User: How does this nanobody sit on its target, a transposase IS111A/IS1328/IS1533 N-terminal domain-containing protein from a termite gut metagenome?

Target sequence: MKKIIMGMDVSKQSVDVCVIFGDDILLEKQISNTISCIESFLQSFLKKHSFSVSDVLVCAEYTGKYTYPLCPSCRKVGVDLWLEPLRY

Starting nanobody: QVKLEESGGGLVQAGGSLRLSCAASGRTISGYIMGWFRQTPGKERELVAAISPFGGPTHYADSVKGRFTISRDNAKSTVYLQMNSLKPEDTAVYYCAAFKFSRFKVYWGPGTQVTVSS

Co-folded model of the target and the binder:
């Protein structure tokens, strides 16, 4: 089912992406924190590696307004998103 | 550094139950997402269940929803997977994993074999 875990560390202007496949880090990349850049990254990743949307779980901590682009980007592409609440 | 070790695997008849445990040492598992993955020969590891650092939100693979329950005891640095109504297709090596969003490091246990006979 989920073969790909994408950790996303969201900042004001950028997102640091780490992709885990199996027991290894497949890639690490920094992208702009915009809907278009996140969407383009997800679509390009799925195409390049021949994964389907159902293979991917995107994980991030909720950081308030800076996480604003992430949810619509994941929804547009169709990948599942797990936002961890800040409850500390 | 986190060292993980699974236990509780074994042979069980279909319809039976097993409880897997994952003990963490080195550092507390507070602040980590804890998960269980499984792998059959010739296939990649797949997520079975994951639980948030504070025991709230959980995620389950569709194939195990309603049958498996993940839980954690941060005071004991231990994560559990209660597996009920086991099926032969649940046969796999089960791996415990710990990870954080902000550091992109995944710690894995060595795995424990679960075999479900018909």
């Amino acid at each position: 089912m989920k073969k790909i875990i994408m950790g996303m560390d969201v900042s004001k202007q950028s997102v640091d992406v780490c992709v885990i496949f199996g027991d290894d880090i497949l890639l690490e990349k920094q992208i702009s924190n915009t809907i278009s850049c996140i969407e383009s990254f997800l679509q390009s990743f799925l195409k390049k590696h021949s994964f389907s949307v159902s293979d991917v779980l995107v994980c991030a901590e909720y950081t308030g307004k800076y996480t604003y682009p992430l949810c619509p980007s994941c929804r547009k592409v169709g990948v599942d998103l797990w936002l961890e609440p800040l409850r500390y | 550094q986190v060292k993980l070790e699974e236990s509780g695997g074994g042979l069980v008849q279909a319809g039976g139950s097993l409880r897997l445990s994952c003990a963490a040492s080195g550092r507390t598992i507070s602040g980590y997402i804890m998960g269980w993955f499984r792998q059959t020969p010739g296939k990649e590891r797949e997520l079975v269940a994951a639980i948030s650092p504070f025991g709230g939100p959980t995620h389950y693979a569709d194939s195990v929803k309603g049958r498996f329950t993940i839980s954690r005891d941060n005071a004991k640095s231990t994560v559990y997977l209660q597996m009920n109504s086991l099926k032969p297709e649940d046969t796999a090596v089960y791996y415990c994993a710990a990870f954080k969003f902000s550091r992109f490091k995944v710690y894995w246990g060595p795995g424990t074999q679960v075999t479900v006979s018909s």

Expert: It lies across the target's strands and adjoining loops. CDR3 covers target I5, G7, C18, I20 and C59, while CDR1 and CDR2 gather around target W82 and the stretch from E84 to Y88. The framework joins in, with binder L47 forming a backbone hydrogen bond to target K2. Numbering runs sequentially along each chain, without an antibody scheme. All structures and binding effects here are computed, not measured in a laboratory.

User: What happens with F54L and S102T together?

Expert: Binder F54, in CDR2, rests on target Y88, and S102, in CDR3, grazes target D9. Computed binding is essentially unchanged, so the starting design remains the parent sequence, on which variants are built. L54 meets target R87, T102 brushes target D9 and E61, and binder A61 reaches target M1. Leucine seems an adequate substitute in this pairing.

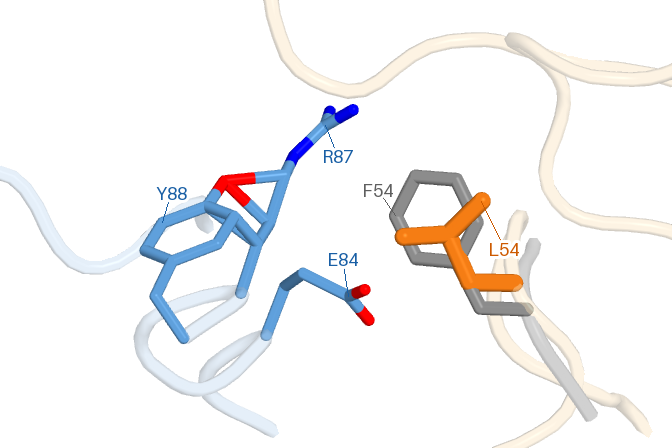
F54L is shown with the old side chain in gray, the new one in orange, and target E84, R87 and Y88 in blue. Here and below, any dashes link polar atoms that lie close in one sampled model; the text follows the consensus of the predictions, so the two can differ.

User: What about S52A?

Expert: This CDR2 serine lightly touches target W82 and E84. The variant ranks far lower, and no reliable complex emerges. The lost hydroxyl may support the loop or a polar interaction, though such faint contacts leave the cause unclear.

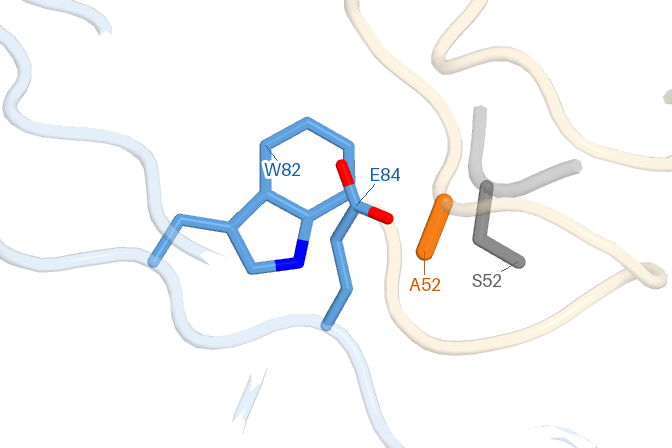
S52A is shown beside target W82 and E84.

User: And P57N with V106W?

Expert: P57 in CDR2 lies against target P85, and V106 in CDR3 against target I20. The pair is strongly disfavored by the calculation, which cannot place the binder with confidence. Losing proline might loosen CDR2, or tryptophan might be too bulky, but the effects cannot be separated.

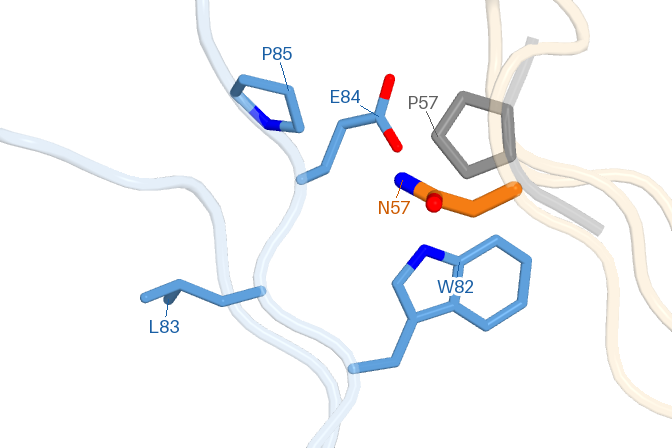
P57N is shown with target W82, L83, E84 and P85.

User: How do F99P and F101I fare?

Expert: Both sit in CDR3, where F99 touches target I5 and F101 touches target C59, A60 and E84. Computed binding goes down sharply, leaving no dependable pose. Removing both rings probably strips cover from the target's strands, and proline may also distort the loop.

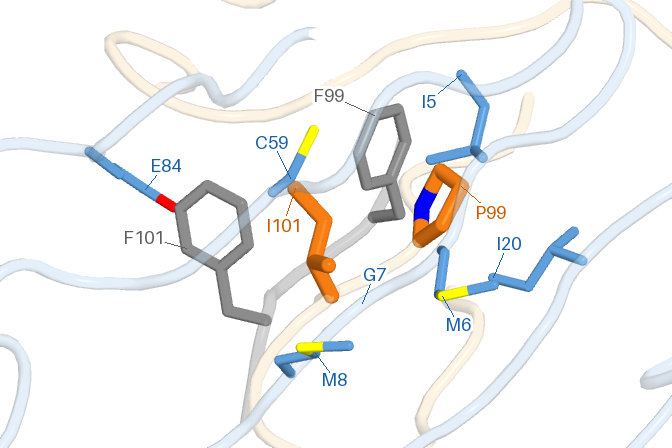
F99P and F101I are shown near target I5, G7, I20, C59 and E84.

User: What does V106F do alone?

Expert: It replaces the valine lying on target I20 and is predicted to strengthen binding, so this variant becomes the parent sequence. F106 keeps that partner. Binder H59 and A61 gain contacts with target W82 and M1, respectively, while binder P57 leaves target P85. The ring likely covers the nonpolar isoleucine more fully than valine can.

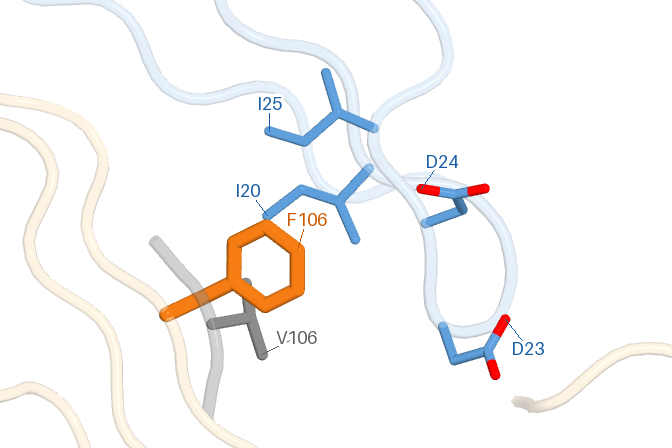
V106F is shown with target I20, D23, D24 and I25.

User: What about F104W?

Expert: F104, in CDR3, spreads over target G7, D9, D16, V17 and C18. The variant ranks about level and is not carried forward. Tryptophan trades target D16 and V17 for M8, and binder F106 reaches target I5. This patch apparently accepts either aromatic ring.

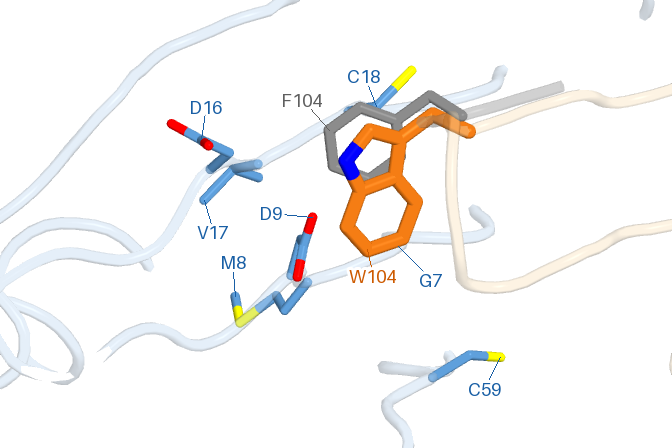
F104W is shown among target G7, M8, D9, D16, V17 and C18.

User: And A50I?

Expert: A50, in CDR2, sits against target W82. Computed binding hardly moves, and the parent sequence keeps alanine. I50 still meets that tryptophan, while binder I33, S52 and P57 pick up target E84, W82 and P85, respectively. These extra contacts bring no evident benefit.

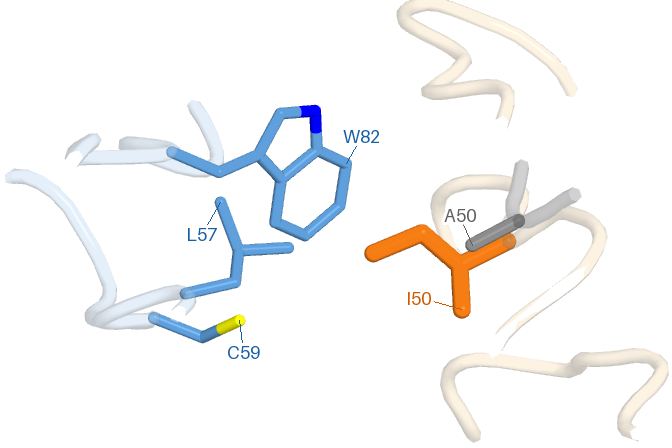
A50I is shown beside target L57, C59 and W82.

User: What about A50V?

Expert: The same alanine against target W82 becomes valine, and the variant ranks far lower. V50 keeps the contact and binder S52 and P57 join it, but binder F104 loses target G7. Size alone cannot be the reason, since the larger isoleucine is tolerated. The binder may shift, but the contacts do not really explain the difference.

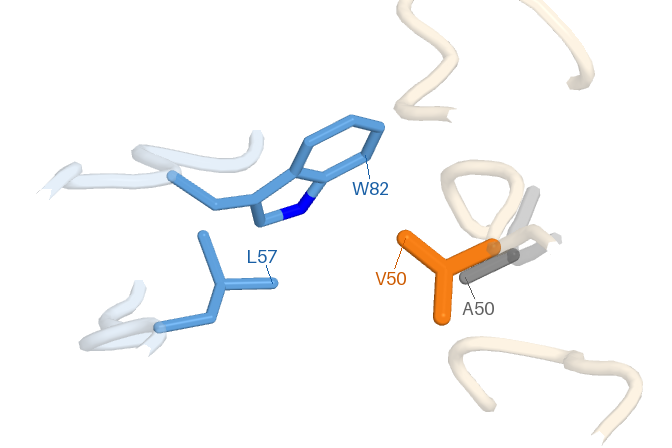
A50V is shown beside target L57 and W82.

User: How does F101N fare?

Expert: In the parent sequence, F101 covers target G7, C59 and A60. The substitution is predicted to weaken binding greatly. Asparagine makes a hydrogen bond to the backbone of target M8, which seems poor compensation for a broad nonpolar ring lying over small residues.

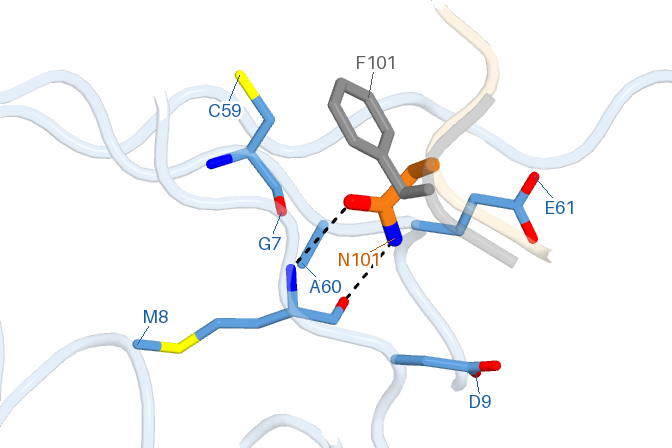
F101N is shown with target G7, M8, C59 and A60.

User: What happens with I33E and R103E?

Expert: I33, in CDR1, leans on target W82, and R103, in CDR3, skims target D9. Together the substitutions are heavily disfavored by the calculation, with no convincing bound arrangement. One glutamate would put charge against an aromatic surface and the other would approach an acidic residue, so either could be responsible.

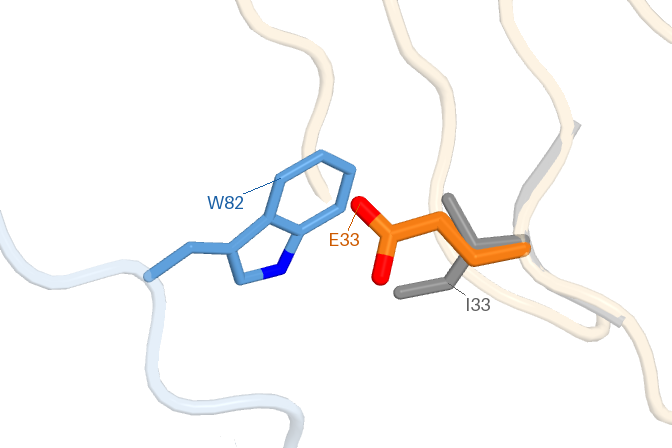
I33E is shown near target W82, with the variant laid onto the earlier design's pose.

User: And F106Y?

Expert: Binder F106 rests on target I20. With tyrosine, computed binding goes down, so phenylalanine stays. Y106 holds the same contact, while binder F101 gains target I5 and loses target A60. The added hydroxyl may be awkward to accommodate at this nonpolar spot.

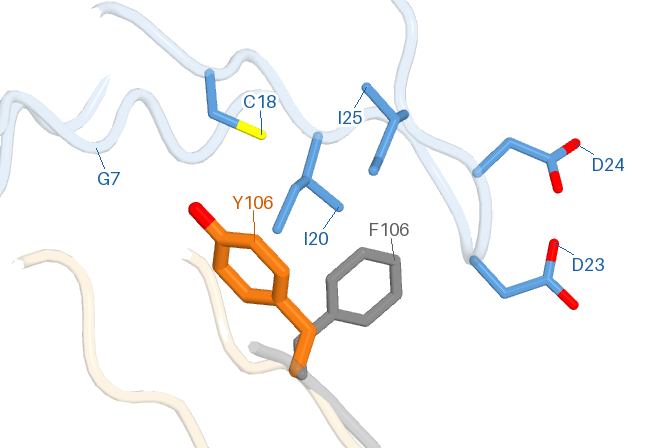
F106Y is shown near target C18, I20, D23 and I25.

User: What do G31T and I33V do together?

Expert: Both are in CDR1, where G31 has no lasting target contact and I33 touches target W82. The variant ranks higher and becomes the parent sequence. T31 also lacks a steady partner, but V33 meets both target W82 and E84. In CDR3, S102 gains a hydrogen bond to target E61, R103 gains a backbone hydrogen bond with target D9, and F101 exchanges target A60 for I5. The smaller valine may let the binder settle differently, though neither substitution is tested alone.

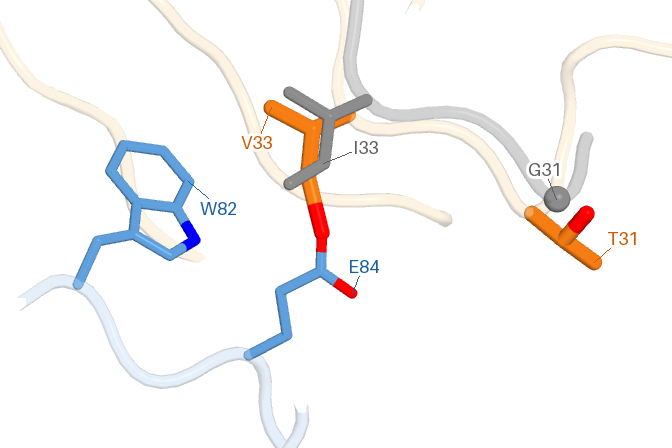
G31T and I33V are shown with target W82 and E84.

User: What about T58L?

Expert: T58, in CDR2, makes only glancing contact with target W82. Computed binding drops steeply, and the binder's placement becomes uncertain. Threonine's branching or hydroxyl may help hold the local backbone, since its target contact explains little.

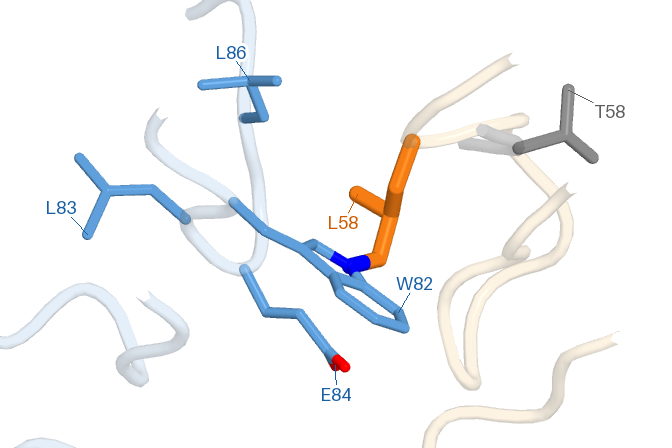
T58L is shown with target W82, L83, E84 and L86.

User: And F101V?

Expert: Binder F101 now lies over target I5, G7 and C59. Valine ranks far lower and yields no trustworthy pose. Alongside the asparagine variant and the pair containing isoleucine, this suggests that the site needs the ring's reach and flat face as well as nonpolar character.

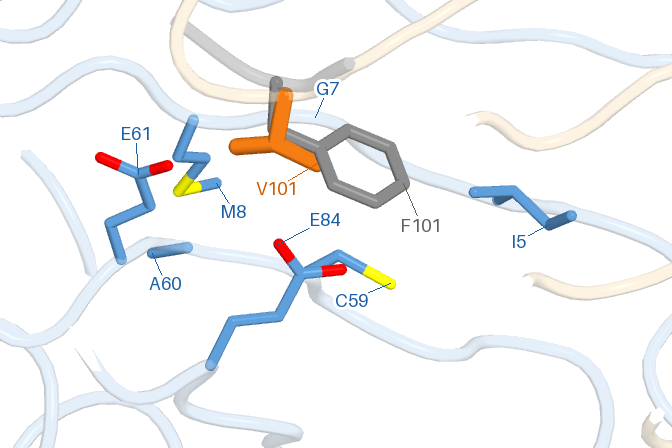
F101V is shown among target I5, G7, C59 and A60.

User: How does F54S fare?

Expert: Binder F54 currently rests against target R87. Serine is predicted to weaken binding substantially. It retains that contact, but binder V33 loses target E84, F101 slides from target I5 and G7 to A60 and W82, and binder H59 gains target L57. Since leucine is tolerated in the earlier pair, nonpolar bulk here may keep the wider interface aligned.

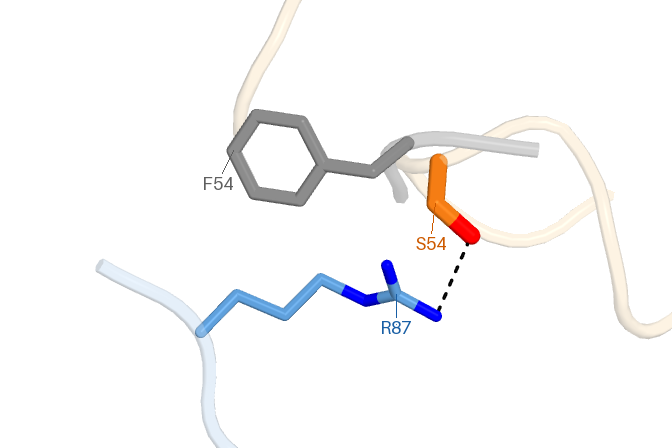
F54S is shown beside target R87.

User: What does F106V do in this parent sequence?

Expert: Binder F106 spans target C18 and I20. Restoring valine is strongly disfavored by the calculation. V106 reaches only target I20, binder V33 loses target E84, and binder F101 leaves target I5 and G7 for A60. Binder L47 and H59 pick up target I5 and L57, respectively. The ring's longer reach probably helps seat CDR3, in keeping with the V106F result.

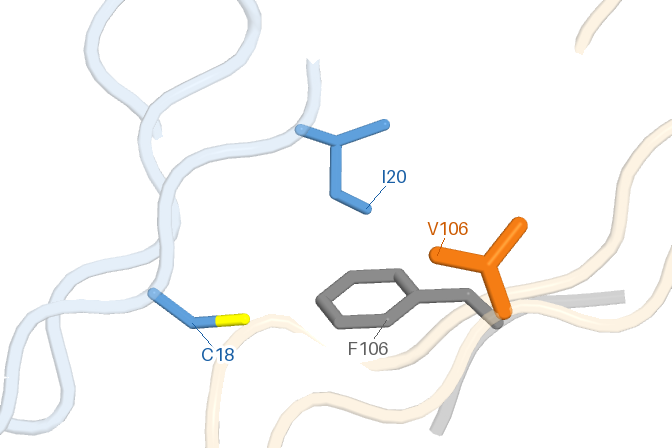
F106V is shown beside target C18 and I20.

User: What about P53A?

Expert: P53, in CDR2, only brushes target E84 and R87. Computed binding goes up, and the substitution is kept. A53 forms a backbone hydrogen bond to target E84, binder S52 also bonds to that glutamate, and binder F54 gains target P85. Unlike proline, alanine has a backbone NH to donate, which plausibly accounts for the gain.

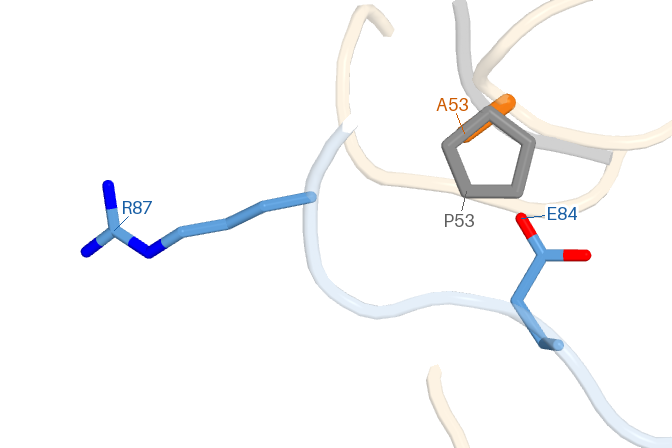
P53A is shown with target E84 and R87.

User: Which design ranks highest overall?

Expert: The one carrying G31T, I33V, P53A and V106F ranks far above the start, and its interface is predicted with confidence.

Its sequence is: QVKLEESGGGLVQAGGSLRLSCAASGRTISTYVMGWFRQTPGKERELVAAISAFGGPTHYADSVKGRFTISRDNAKSTVYLQMNSLKPEDTAVYYCAAFKFSRFKFYWGPGTQVTVSS

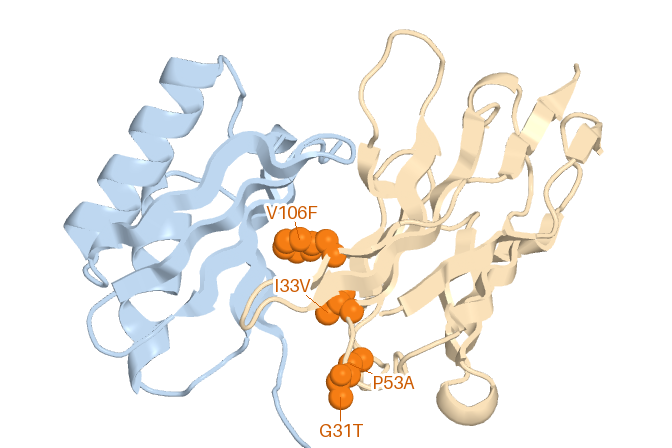
The whole complex is shown with the target in pale blue, the binder in pale orange, and the side chains from G31T, I33V, P53A and V106F as orange spheres.

User: What does this target want from a binder?

Expert: The predictions favor aromatic CDR3 side chains across the target's strands. Binder F101 covers target I5, G7 and C59, and binder F106 covers target C18 and I20. Binder position 104 accepts phenylalanine or tryptophan over target G7, D9 and C18.

Around target W82, they favor compact nonpolar residues such as binder V33 and A50. Target E84 suits hydrogen bond donors, here binder S52 and the backbone of A53, while the target loop from P85 to Y88 suits a sizable nonpolar residue at binder position 54. Polar links complete the modelled interface: binder K100 and S102 with target E61, binder R103 with target D9, and framework E44 and L47 with target K3 and K2, respectively.

The calculation argues against smaller or polar replacements for binder F101, valine or tyrosine at 106, serine at 54 and valine at 50, and against glutamates at 33 and 103 together. It also favors keeping binder S52 and T58, where even a lightly touching residue can be costly to replace.